The target is a bacterial toxin of the VapC family, the ribonucleases of type II toxin-antitoxin systems. The site is a largely helical patch bordered by a loop, mixing hydrophobic side chains with charged ones. The binder is an antibody Fv, numbered sequentially along each chain. All structures and outcomes described here are computed, and none comes from experiment.

Target sequence: MMLFDTCALLWVTLDPDSLTEEERNIALSDFEAGEAAVSSISFWEVGAKIKKNRIDIGMPLEEYIHKIHLFGGFEIIPVDEMIWMENIRLNWDHRDPADRTIVATAGLRGIPILTKDMTIRAYYPNQGWL

Starting design: VH: QVQLQQSGADLVRPGASVKLSCTASGFDLFFFSLHWVKQRPEQGLEWIGRIDPQSGDTKYAPKFQDKATLTADTSSNTAYLQLSSLTSEDTAVYYCGRIAYGSSWGQGTTLTVSS VL: DIVMTQSQKLMSTSVGDRVSITCKASQIIGNYVAWYQQKPGQSPKPLIYLASQRNTGVPDRFTGSGSGTDFTLTINNVQSDDLADYFCLQHSSYPFTFGAGTKLELK

Folding the sequences together gives this model.
């Protein structure tokens, strides 16, 4: 079980060319085994980036979420009060609420994060990509 | 809305270099890889290479390894294709675009190499 | 290099017909195939990604199918606006390669 950060979710599903063959194989192996997870905050993050013209996913967010459910390979983890409490407790200068929520979620689950974000990788050493 | 705007048509002499541009609007280049494609009327479409604008990492088709240089400037939301040592074989339309999901291809830049 | 073969260079059709455009890879490439439509003087328009997934705004009469080495773009109920060149692309292995194209024209 690995928690995909927002970019990893987007790359695996929409732009696999942003990943090396090795990175794609690692991500796809978890996805095909039903061992991939994503925080529901990643859908908020995607929506916010679309609204601010930061990304284009080539479809409405609702359609994208529907396709994620149809693939059936992701566990979507809701953000509950336990995750928010862990988010607040993180001894981490990084202030991005979405990144903190992702790290908090992975930490409480004891699972690796699949990410290329060097700020996350520096703080959370249990990583899915080398 | 969402588009990739490419630089205008160019006429250059053999042996020169040219730098073609591709500017994104409606999204940041920052998140997705960008590809360049060459099209000649009777030769079809040829993949030149790709760039990851965030890291600057590049990959080229072997025939373009010594011909093309891909760069990106995320502050101006612009990617560049530089072509060196131009010959008549470089006369083509050049596209920038994304593979795998969107409709985000540029309108193309016509390059003519002529004496 | 992976060769993508579109054996049909030219296909003649009538409005309302069903057409199938084929693309064959020289080796197994999974589902890393995209399909593009191109009209004269225009840039390629993405139709299908990952062998079978329609891009947003592409009518459902366009369907992609296949895996491994054999891929098909099917157009049901062909309309005059569908008369164009159609290209497949593999993006499984570098260098990425296109098929030579299939031109769809009216009888």
């Amino acid at each position: 079980m690995m928690l995909f950060d927002t970019c990893a979710l987007l790359w695996v599903t929409l732009d696999p060319d942003s990943l090396t063959e090795e990175e794609r194989n690692i991500a796809l192996s978890d996805f095909e085994a039903g061992e991939a997870a994503v925080s529901s905050i990643s859908f908020w993050e995607v929506g916010a980036k679309i609204k601010k013209n930061r990304i284009d996913i080539g479809m409405p967010l609702e359609e994208y979420i529907h396709k994620i459910h149809l693939f059936g390979g992701f566990e979507i983890i809701p953000v509950d009060e336990m995750i928010w409490m862990e988010n607040i407790r993180l001894n981490w200068d990084h202030r991005d609420p979405a990144d903190r929520t992702i790290v908090a979620t992975a930490g409480l689950r004891g699972i690796p994060i699949l990410t290329k974000d060097m700020t996350i990788r520096a703080y959370y050493p249990n990583q899915g990509w080398l | 809305q969402v588009q990739l705007q490419q630089s205008g048509a160019d006429l250059v002499r053999p042996g020169a270099s040219v730098k073609l541009s591709c500017t994104a609007s409606g999204f940041d280049l920052f998140f997705f890889s960008l590809h360049w494609v060459k099209q000649r009327p009777e030769q079809g479409l040829e993949w030149i290479g790709r760039i990851d604008p965030q890291s600057g990492d590049t990959k080229y088709a072997p025939k373009f390894q010594d011909k093309a240089t891909l760069t990106a400037d995320t502050s101006s939301n612009t990617a560049y294709l530089q072509l060196s040592s131009l010959t008549s074989e470089d006369t083509a339309v050049y596209y920038c675009g994304r593979i795998a999901y969107g409709s985000s291809w540029g309108q193309g830049t016509t390059l003519t190499v002529s004496s | 290099d992976i060769v993508m073969t579109q054996s049909q260079k030219l296909m003649s059709t009538s409005v309302g017909d069903r057409v199938s455009i084929t693309c064959k890879a020289s080796q197994i490439i999974g589902n890393y195939v995209a399909w593009y439509q191109q009209k004269p003087g225009q840039s390629p328009k993405p139709l299908i990604y990952l062998a079978s997934q329609r891009n947003t705004g592409v009518p459902d009469r366009f369907t992609g199918s296949g895996s491994g080495t054999d891929f098909t773009l099917t157009i049901n109920n062909v309309q005059s606006d569908d008369l164009a060149d159609y290209f497949c692309l593999q993006h499984s292995s570098y260098p990425f390669t296109f098929g030579a194209g299939t031109k769809l024209e009216l009888k």

At the start, heavy Phe31 and Phe32 lie against target Cys7, Leu10, Trp11 and Ile55. Heavy Ser33 and His35 hydrogen-bond to target Asp15 and Asp17, respectively, while heavy Asp28 and Arg98 form salt bridges with target Arg54 and Asp56 in the loop.

## Heavy S33T

Heavy S33T is predicted to weaken binding relative to the starting design. Heavy Ser33, in CDR-H1, hydrogen-bonds to target Asp15 through side chain and backbone, and its backbone also reaches target Ser18. Threonine keeps the hydroxyl and adds a methyl group, but the mutant cannot be placed reliably, so the cause is unclear.

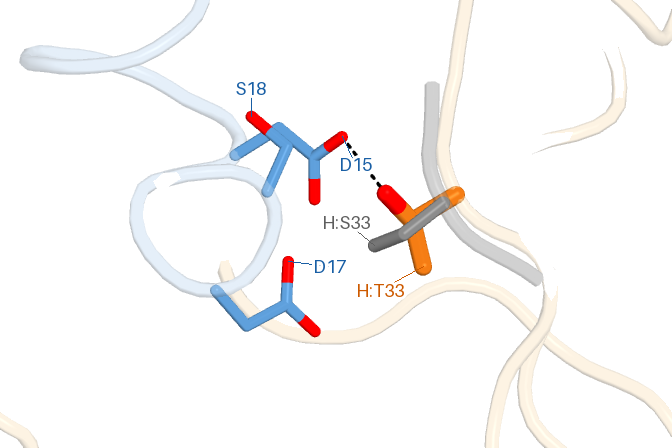
Heavy S33T beside target Asp15, Asp17 and Ser18, with the old side chain gray, the new one orange and target residues blue. In every panel, a dashed line is a polar contact in that particular model; the discussion ignores those that don't recur across predictions.

## Heavy F31M + light F96W

Heavy F31M + light F96W is predicted to be tolerated, without improving on the starting design. Heavy Met31 keeps the phenylalanine's contacts with target Cys7 and Ile55, trading target Lys49 and Arg54 for Leu10 and Trp11. Light Trp96 rests on target Asp17, as Phe96 does. Elsewhere, hydrogen bonds to target Glu63 and Lys67 appear, while heavy His35 leaves target Asp17. A flexible hydrophobic side chain seems able to replace the ring at heavy 31.

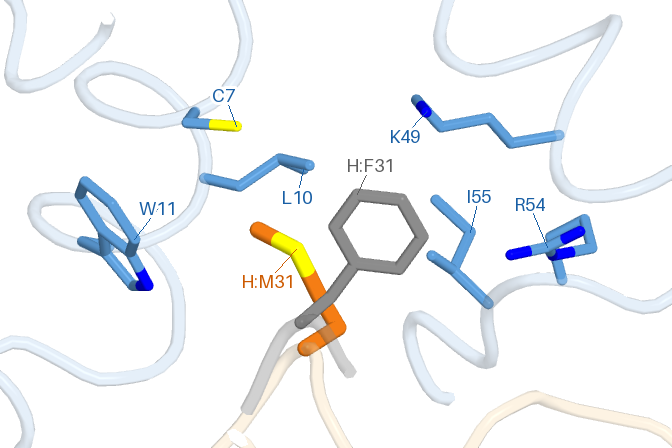
Heavy F31M with target Cys7, Leu10, Trp11, Lys49, Arg54 and Ile55.

## Heavy F27I + A100T

Heavy F27I + A100T is strongly disfavored by the calculation. Heavy Phe27 covers target Ile55 and Asp56, whereas heavy Ala100, in CDR-H3, only grazes target Leu14, Asp15 and Pro16. The mutant has no dependable placement. A smaller, branched isoleucine may cover the loop less well, although this pair cannot separate the two effects.

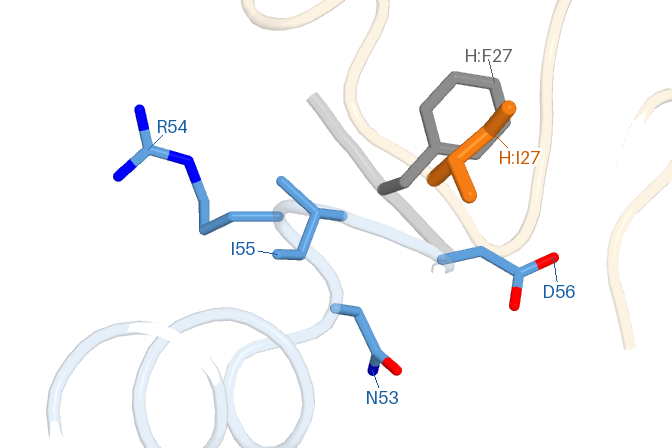
Heavy F27I near target Asn53, Arg54, Ile55 and Asp56.

## Heavy F31N + S33F

Heavy F31N + S33F is predicted to be severely damaging. The first substitution puts a polar amide where a ring meets target Cys7 and Ile55. The second replaces the hydroxyl bonded to target Asp15 with a bulky ring. Either mismatch could explain why no reliable complex emerges.

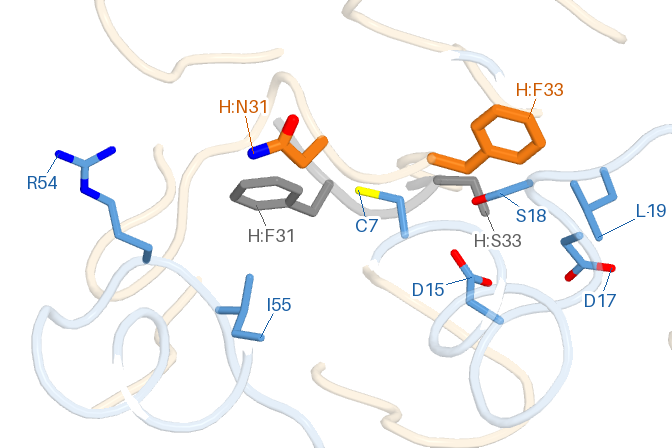
Heavy F31N + S33F, overlaid on the earlier pose, with target Cys7, Asp15, Ser18, Arg54 and Ile55.

## Heavy D28N + I99N

Heavy D28N + I99N is inferior by the score, and its placement is uncertain. Asparagine preserves the shape of heavy Asp28 but removes the charge that pairs with target Arg54. Heavy Ile99 has only glancing contact with target Leu14, Asp15 and Asp17, though it may support CDR-H3 from within. Either loss could contribute.

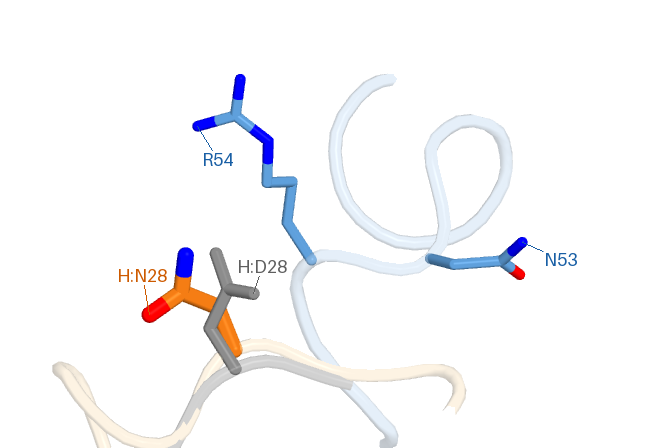
Heavy D28N, overlaid on the earlier pose, with target Asn53 and Arg54.

## Heavy D28E + A100T

Heavy D28E + A100T is predicted to bind better and becomes the best design so far. Heavy Glu28 retains the salt bridge and backbone hydrogen bond to target Arg54, adding a backbone bond to target Asn53. Heavy Thr100 hydrogen-bonds to the backbone of target Leu14, which alanine merely brushes. These gains apparently outweigh the lost bonds from heavy His35 to target Asp17 and from heavy Tyr101 to target Asp56. Because A100T is acceptable here, F27I becomes the likelier cause of the earlier setback.

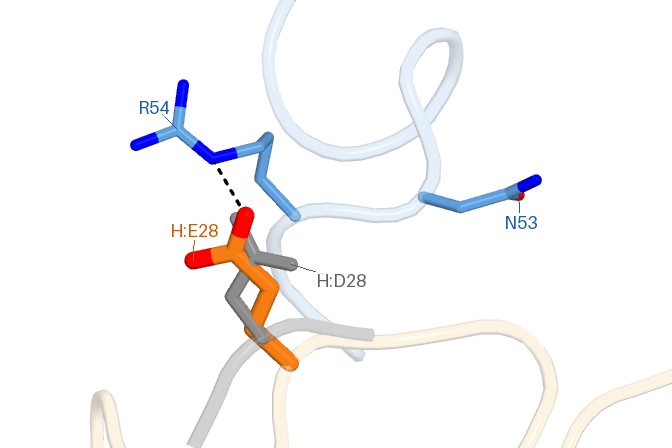
Heavy D28E beside target Asn53 and Arg54.

## Heavy Q54R

Heavy Q54R leaves predicted binding about level and is not kept. In CDR-H2, heavy Gln54 just reaches target Trp11, while the longer arginine lies against it. Heavy Thr100 also settles onto target Leu14 and Asp15, and heavy Tyr101 bonds to target Lys67. The added contacts bring no evident benefit.

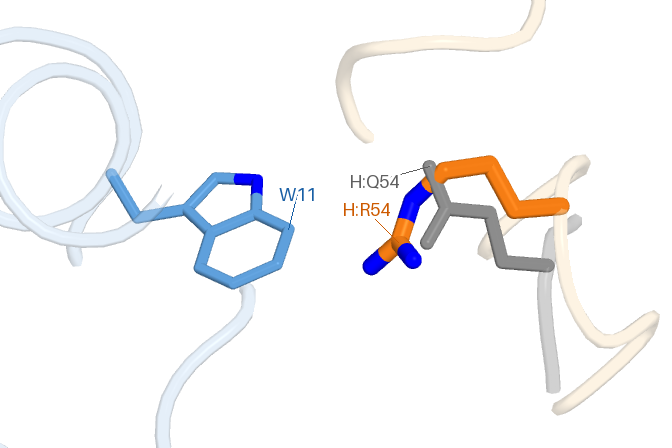
Heavy Q54R beside target Trp11.

## Heavy G102R + light F96Y

Heavy G102R + light F96Y is predicted to bind far worse than the best design so far. Heavy Gly102 sits at the edge of contact with target Ile57 and Gly58, where a long, charged side chain may be unsuitable. Light Tyr96 adds a hydroxyl to the ring that meets target Asp17. Without a trustworthy model of the complex, neither substitution can be singled out.

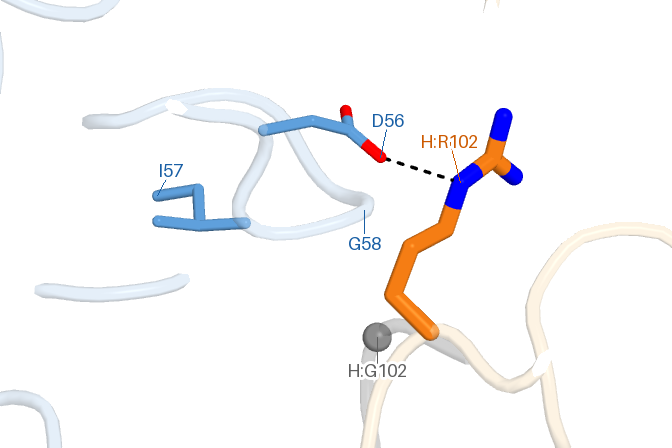
Heavy G102R near target Asp56, Ile57 and Gly58.

## Heavy G102F + light Y94H

Heavy G102F + light Y94H is favored by the calculation, and both substitutions are carried forward. Heavy Phe102 rests on target Ile57 and Gly58, plausibly filling space that glycine leaves empty. In CDR-L3, light His94 hydrogen-bonds to the side chain of target Asp17, whereas tyrosine bonds to its backbone. Heavy Arg50 gains a salt bridge to the same aspartate, and light Thr56 loses touch with target Met59. Hydrophobic packing and better partners for the carboxylate may both contribute.

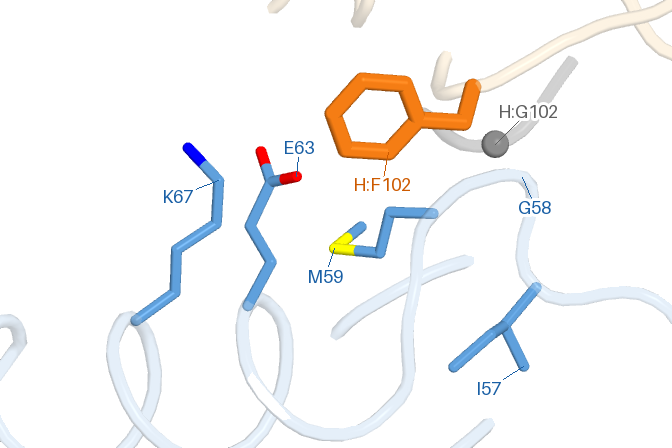
Heavy G102F with target Ile57, Gly58, Met59, Glu63 and Lys67.

## Heavy S33T + Q54R

Heavy S33T + Q54R is roughly equal by the score and is not adopted. Heavy Thr33 keeps serine's hydrogen bonds to target Asp15 and presses more closely against it. Heavy Arg54 contacts target Trp11, as glutamine now does, but approaches the like charge of target Lys116. The earlier cost of S33T therefore seems to depend on the surrounding sequence.

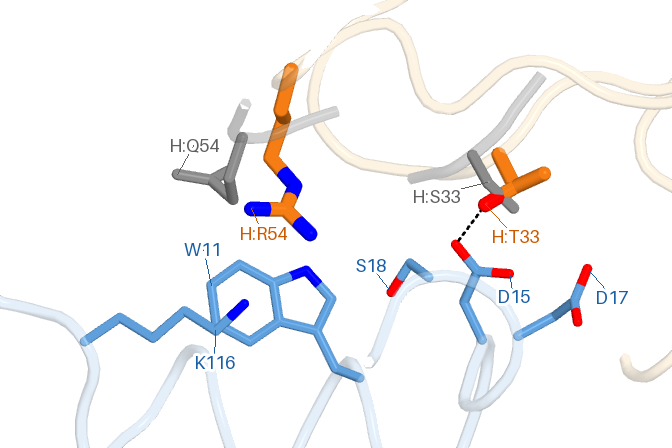
Heavy S33T + Q54R with target Trp11, Asp15, Asp17, Ser18 and Lys116.

## Light Y49D

Light Y49D is predicted to strengthen binding, giving a new best design so far. Light Tyr49, a framework residue, hydrogen-bonds to target Lys67, but the aspartate makes no persistent target contact. Instead, the backbone of light Arg54 bonds to that lysine. Removing the ring may let CDR-L2 approach, and a negative charge may attract the lysine from a distance, though the contacts alone do not establish the cause.

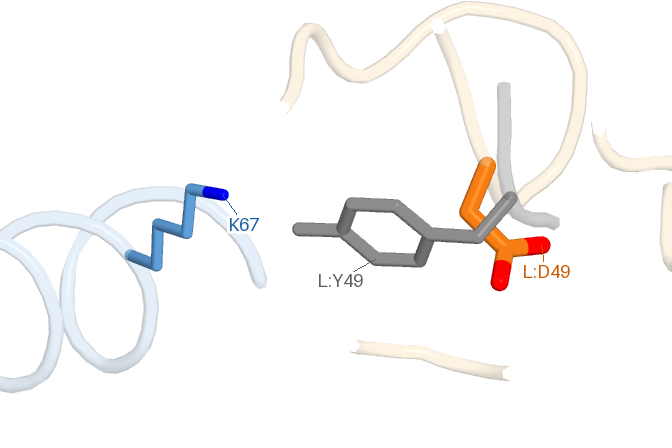
Light Y49D near target Lys67.

## Heavy I99G + light Y32W

Heavy I99G + light Y32W is predicted to bind worse. Neither original residue touches the target consistently in the best design so far. Light Trp32 reaches target Pro16 and Leu28, heavy Gly99 skims target Asp15, and heavy Thr100 gains bonds to that aspartate. However, heavy Phe32 loses target Ile57, and heavy Phe102 loses target Leu14 and Asp56. The new contacts seem poor compensation for this packing, perhaps disturbed by a more flexible CDR-H3.

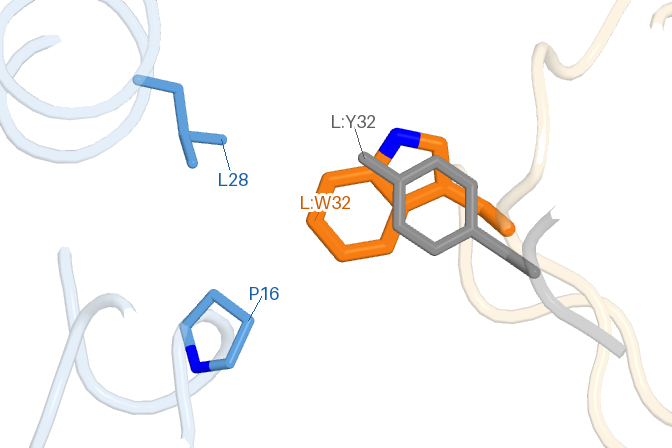
Light Y32W with target Pro16 and Leu28.

## Heavy Q54W + F102L

Heavy Q54W + F102L is far inferior by the score and yields no credible pose. Heavy Phe102 spans target Leu14, Asp56, Ile57 and Gly58, a surface that leucine may be too small to cover. Tryptophan at heavy 54 could also crowd target Trp11, so the cause remains unresolved.

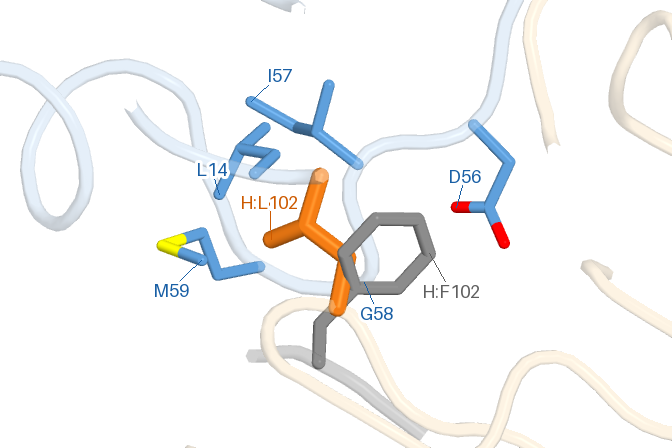
Heavy F102L, overlaid on the earlier pose, with target Leu14, Asp56, Ile57, Gly58 and Met59.

## Heavy E28D

Heavy E28D is predicted to be neutral, and glutamate stays. Aspartate makes the same salt bridge to target Arg54 and the same backbone bonds to target Asn53 and Arg54. Side-chain length thus seems unimportant here, which suggests that A100T supplied the earlier gain, although the background has since changed.

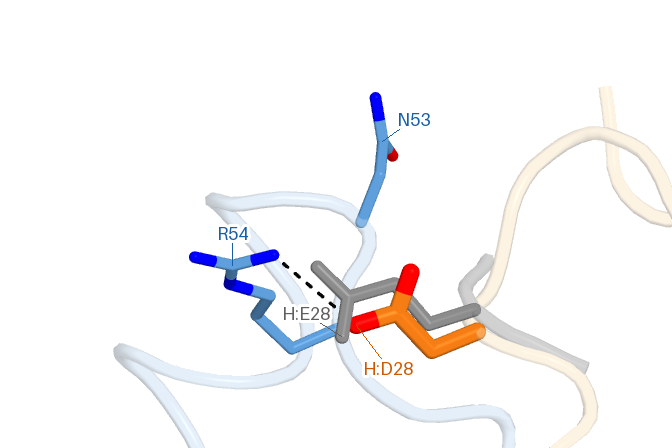
Heavy E28D beside target Asn53 and Arg54.

## Heavy R98F + Y101W

Heavy R98F + Y101W is predicted to weaken binding greatly. Phenylalanine cannot reproduce the salt bridge from heavy Arg98 to target Asp56, and tryptophan enlarges the ring that lies on target Leu14 and Pro16. No reliable placement results, possibly because of the lost charge pair, the added bulk, or both.

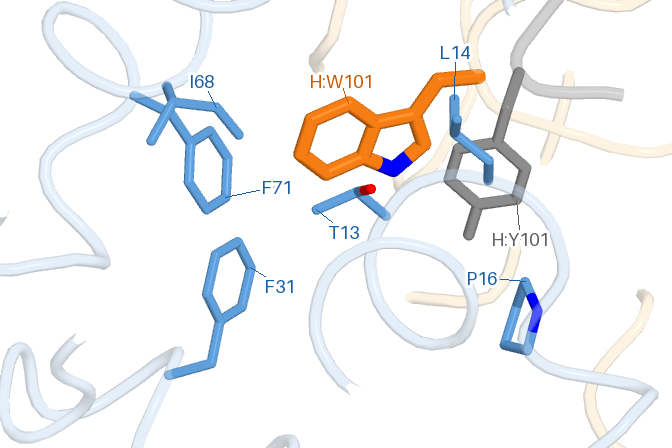
Heavy Y101W with target Thr13, Leu14, Pro16, Phe31, Ile68 and Phe71.

## Heavy F32M + S33T

Heavy F32M + S33T is heavily disfavored by the calculation. Heavy Phe32 contacts target Leu10, Trp11, Leu14, Asp15 and Ile57, whereas methionine only brushes the aspartate. Neighboring heavy Phe31 also slips from target Cys7 and Leu10 toward Arg54. Since heavy Thr33 keeps its bonds to target Asp15 and is tolerated alongside Q54R, the missing ring is the likelier cause.

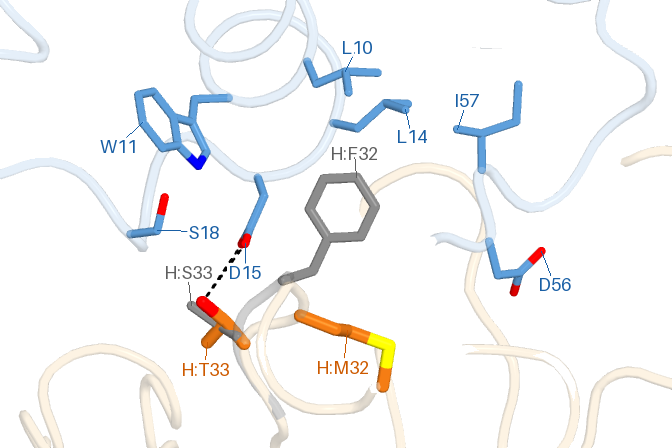
Heavy F32M + S33T with target Leu10, Trp11, Leu14, Asp15, Ser18, Asp56 and Ile57.

## Heavy E28I + F102R

Heavy E28I + F102R is predicted to be very damaging, and the binder adopts a different pose. Heavy Ile28 leaves target Asn53 and Arg54 for target Leu28, Phe31 and Phe71. Heavy Arg102 abandons the surface around target Ile57 and forms a salt bridge with target Asp15. Each finds a chemically suitable partner, but apparently at the expense of the original arrangement.

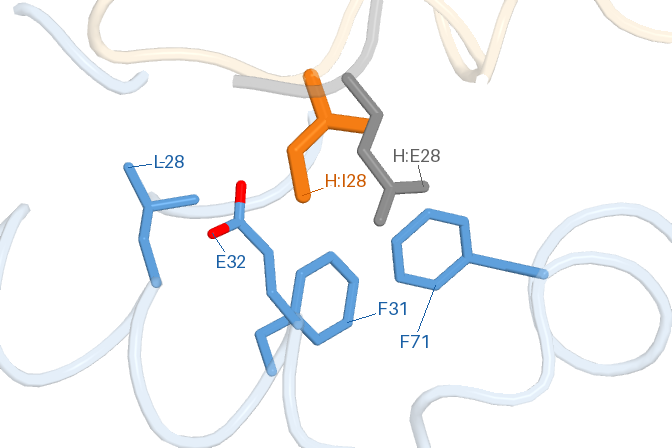
Heavy E28I, with the old binder overlaid on the new pose, near target Leu28, Phe31, Glu32 and Phe71.

## The resulting design

The best design overall carries heavy D28E + A100T + G102F and light Y49D + Y94H. It is predicted to bind far better than the starting design, with a confidently modelled interface.

Final design: VH: QVQLQQSGADLVRPGASVKLSCTASGFELFFFSLHWVKQRPEQGLEWIGRIDPQSGDTKYAPKFQDKATLTADTSSNTAYLQLSSLTSEDTAVYYCGRITYFSSWGQGTTLTVSS VL: DIVMTQSQKLMSTSVGDRVSITCKASQIIGNYVAWYQQKPGQSPKPLIDLASQRNTGVPDRFTGSGSGTDFTLTINNVQSDDLADYFCLQHSSHPFTFGAGTKLELK

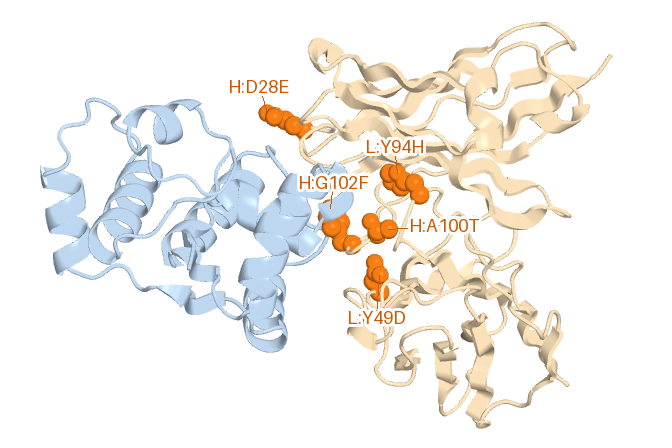
The final complex, with the target pale blue, the binder pale orange and side chains that differ from the start as orange spheres.

## What the target asks of a binder

The predictions favor broad hydrophobic coverage of target Leu10, Trp11, Leu14, Ile55 and Ile57. Phenylalanines at heavy 27, 31, 32 and 102 provide it, assisted by heavy Tyr101 on target Leu14 and Pro16. Of the replacements tried for these rings, only methionine at heavy 31 appears in a tolerated mutant.

Around this core, the calculations favor complementary polar groups: either acidic residue at heavy 28 for target Arg54, arginine at heavy 98 for target Asp56, a small hydroxyl side chain at heavy 33 for target Asp15, and heavy Arg50 with light His94 for target Asp17. Threonine appears useful at heavy 100, although its bond to target Leu14 does not persist in the final model. Aspartate is preferred to tyrosine at light 49, near target Lys67.

The changes to avoid are losing the rings at heavy 27, 32 or 102, putting a polar residue at heavy 31 or a bulky one at heavy 33, removing the charges at heavy 28 or 98, and replacing heavy Ile99 with glycine or asparagine. These warnings come from paired substitutions, so each is less certain than the predicted outcome of its pair.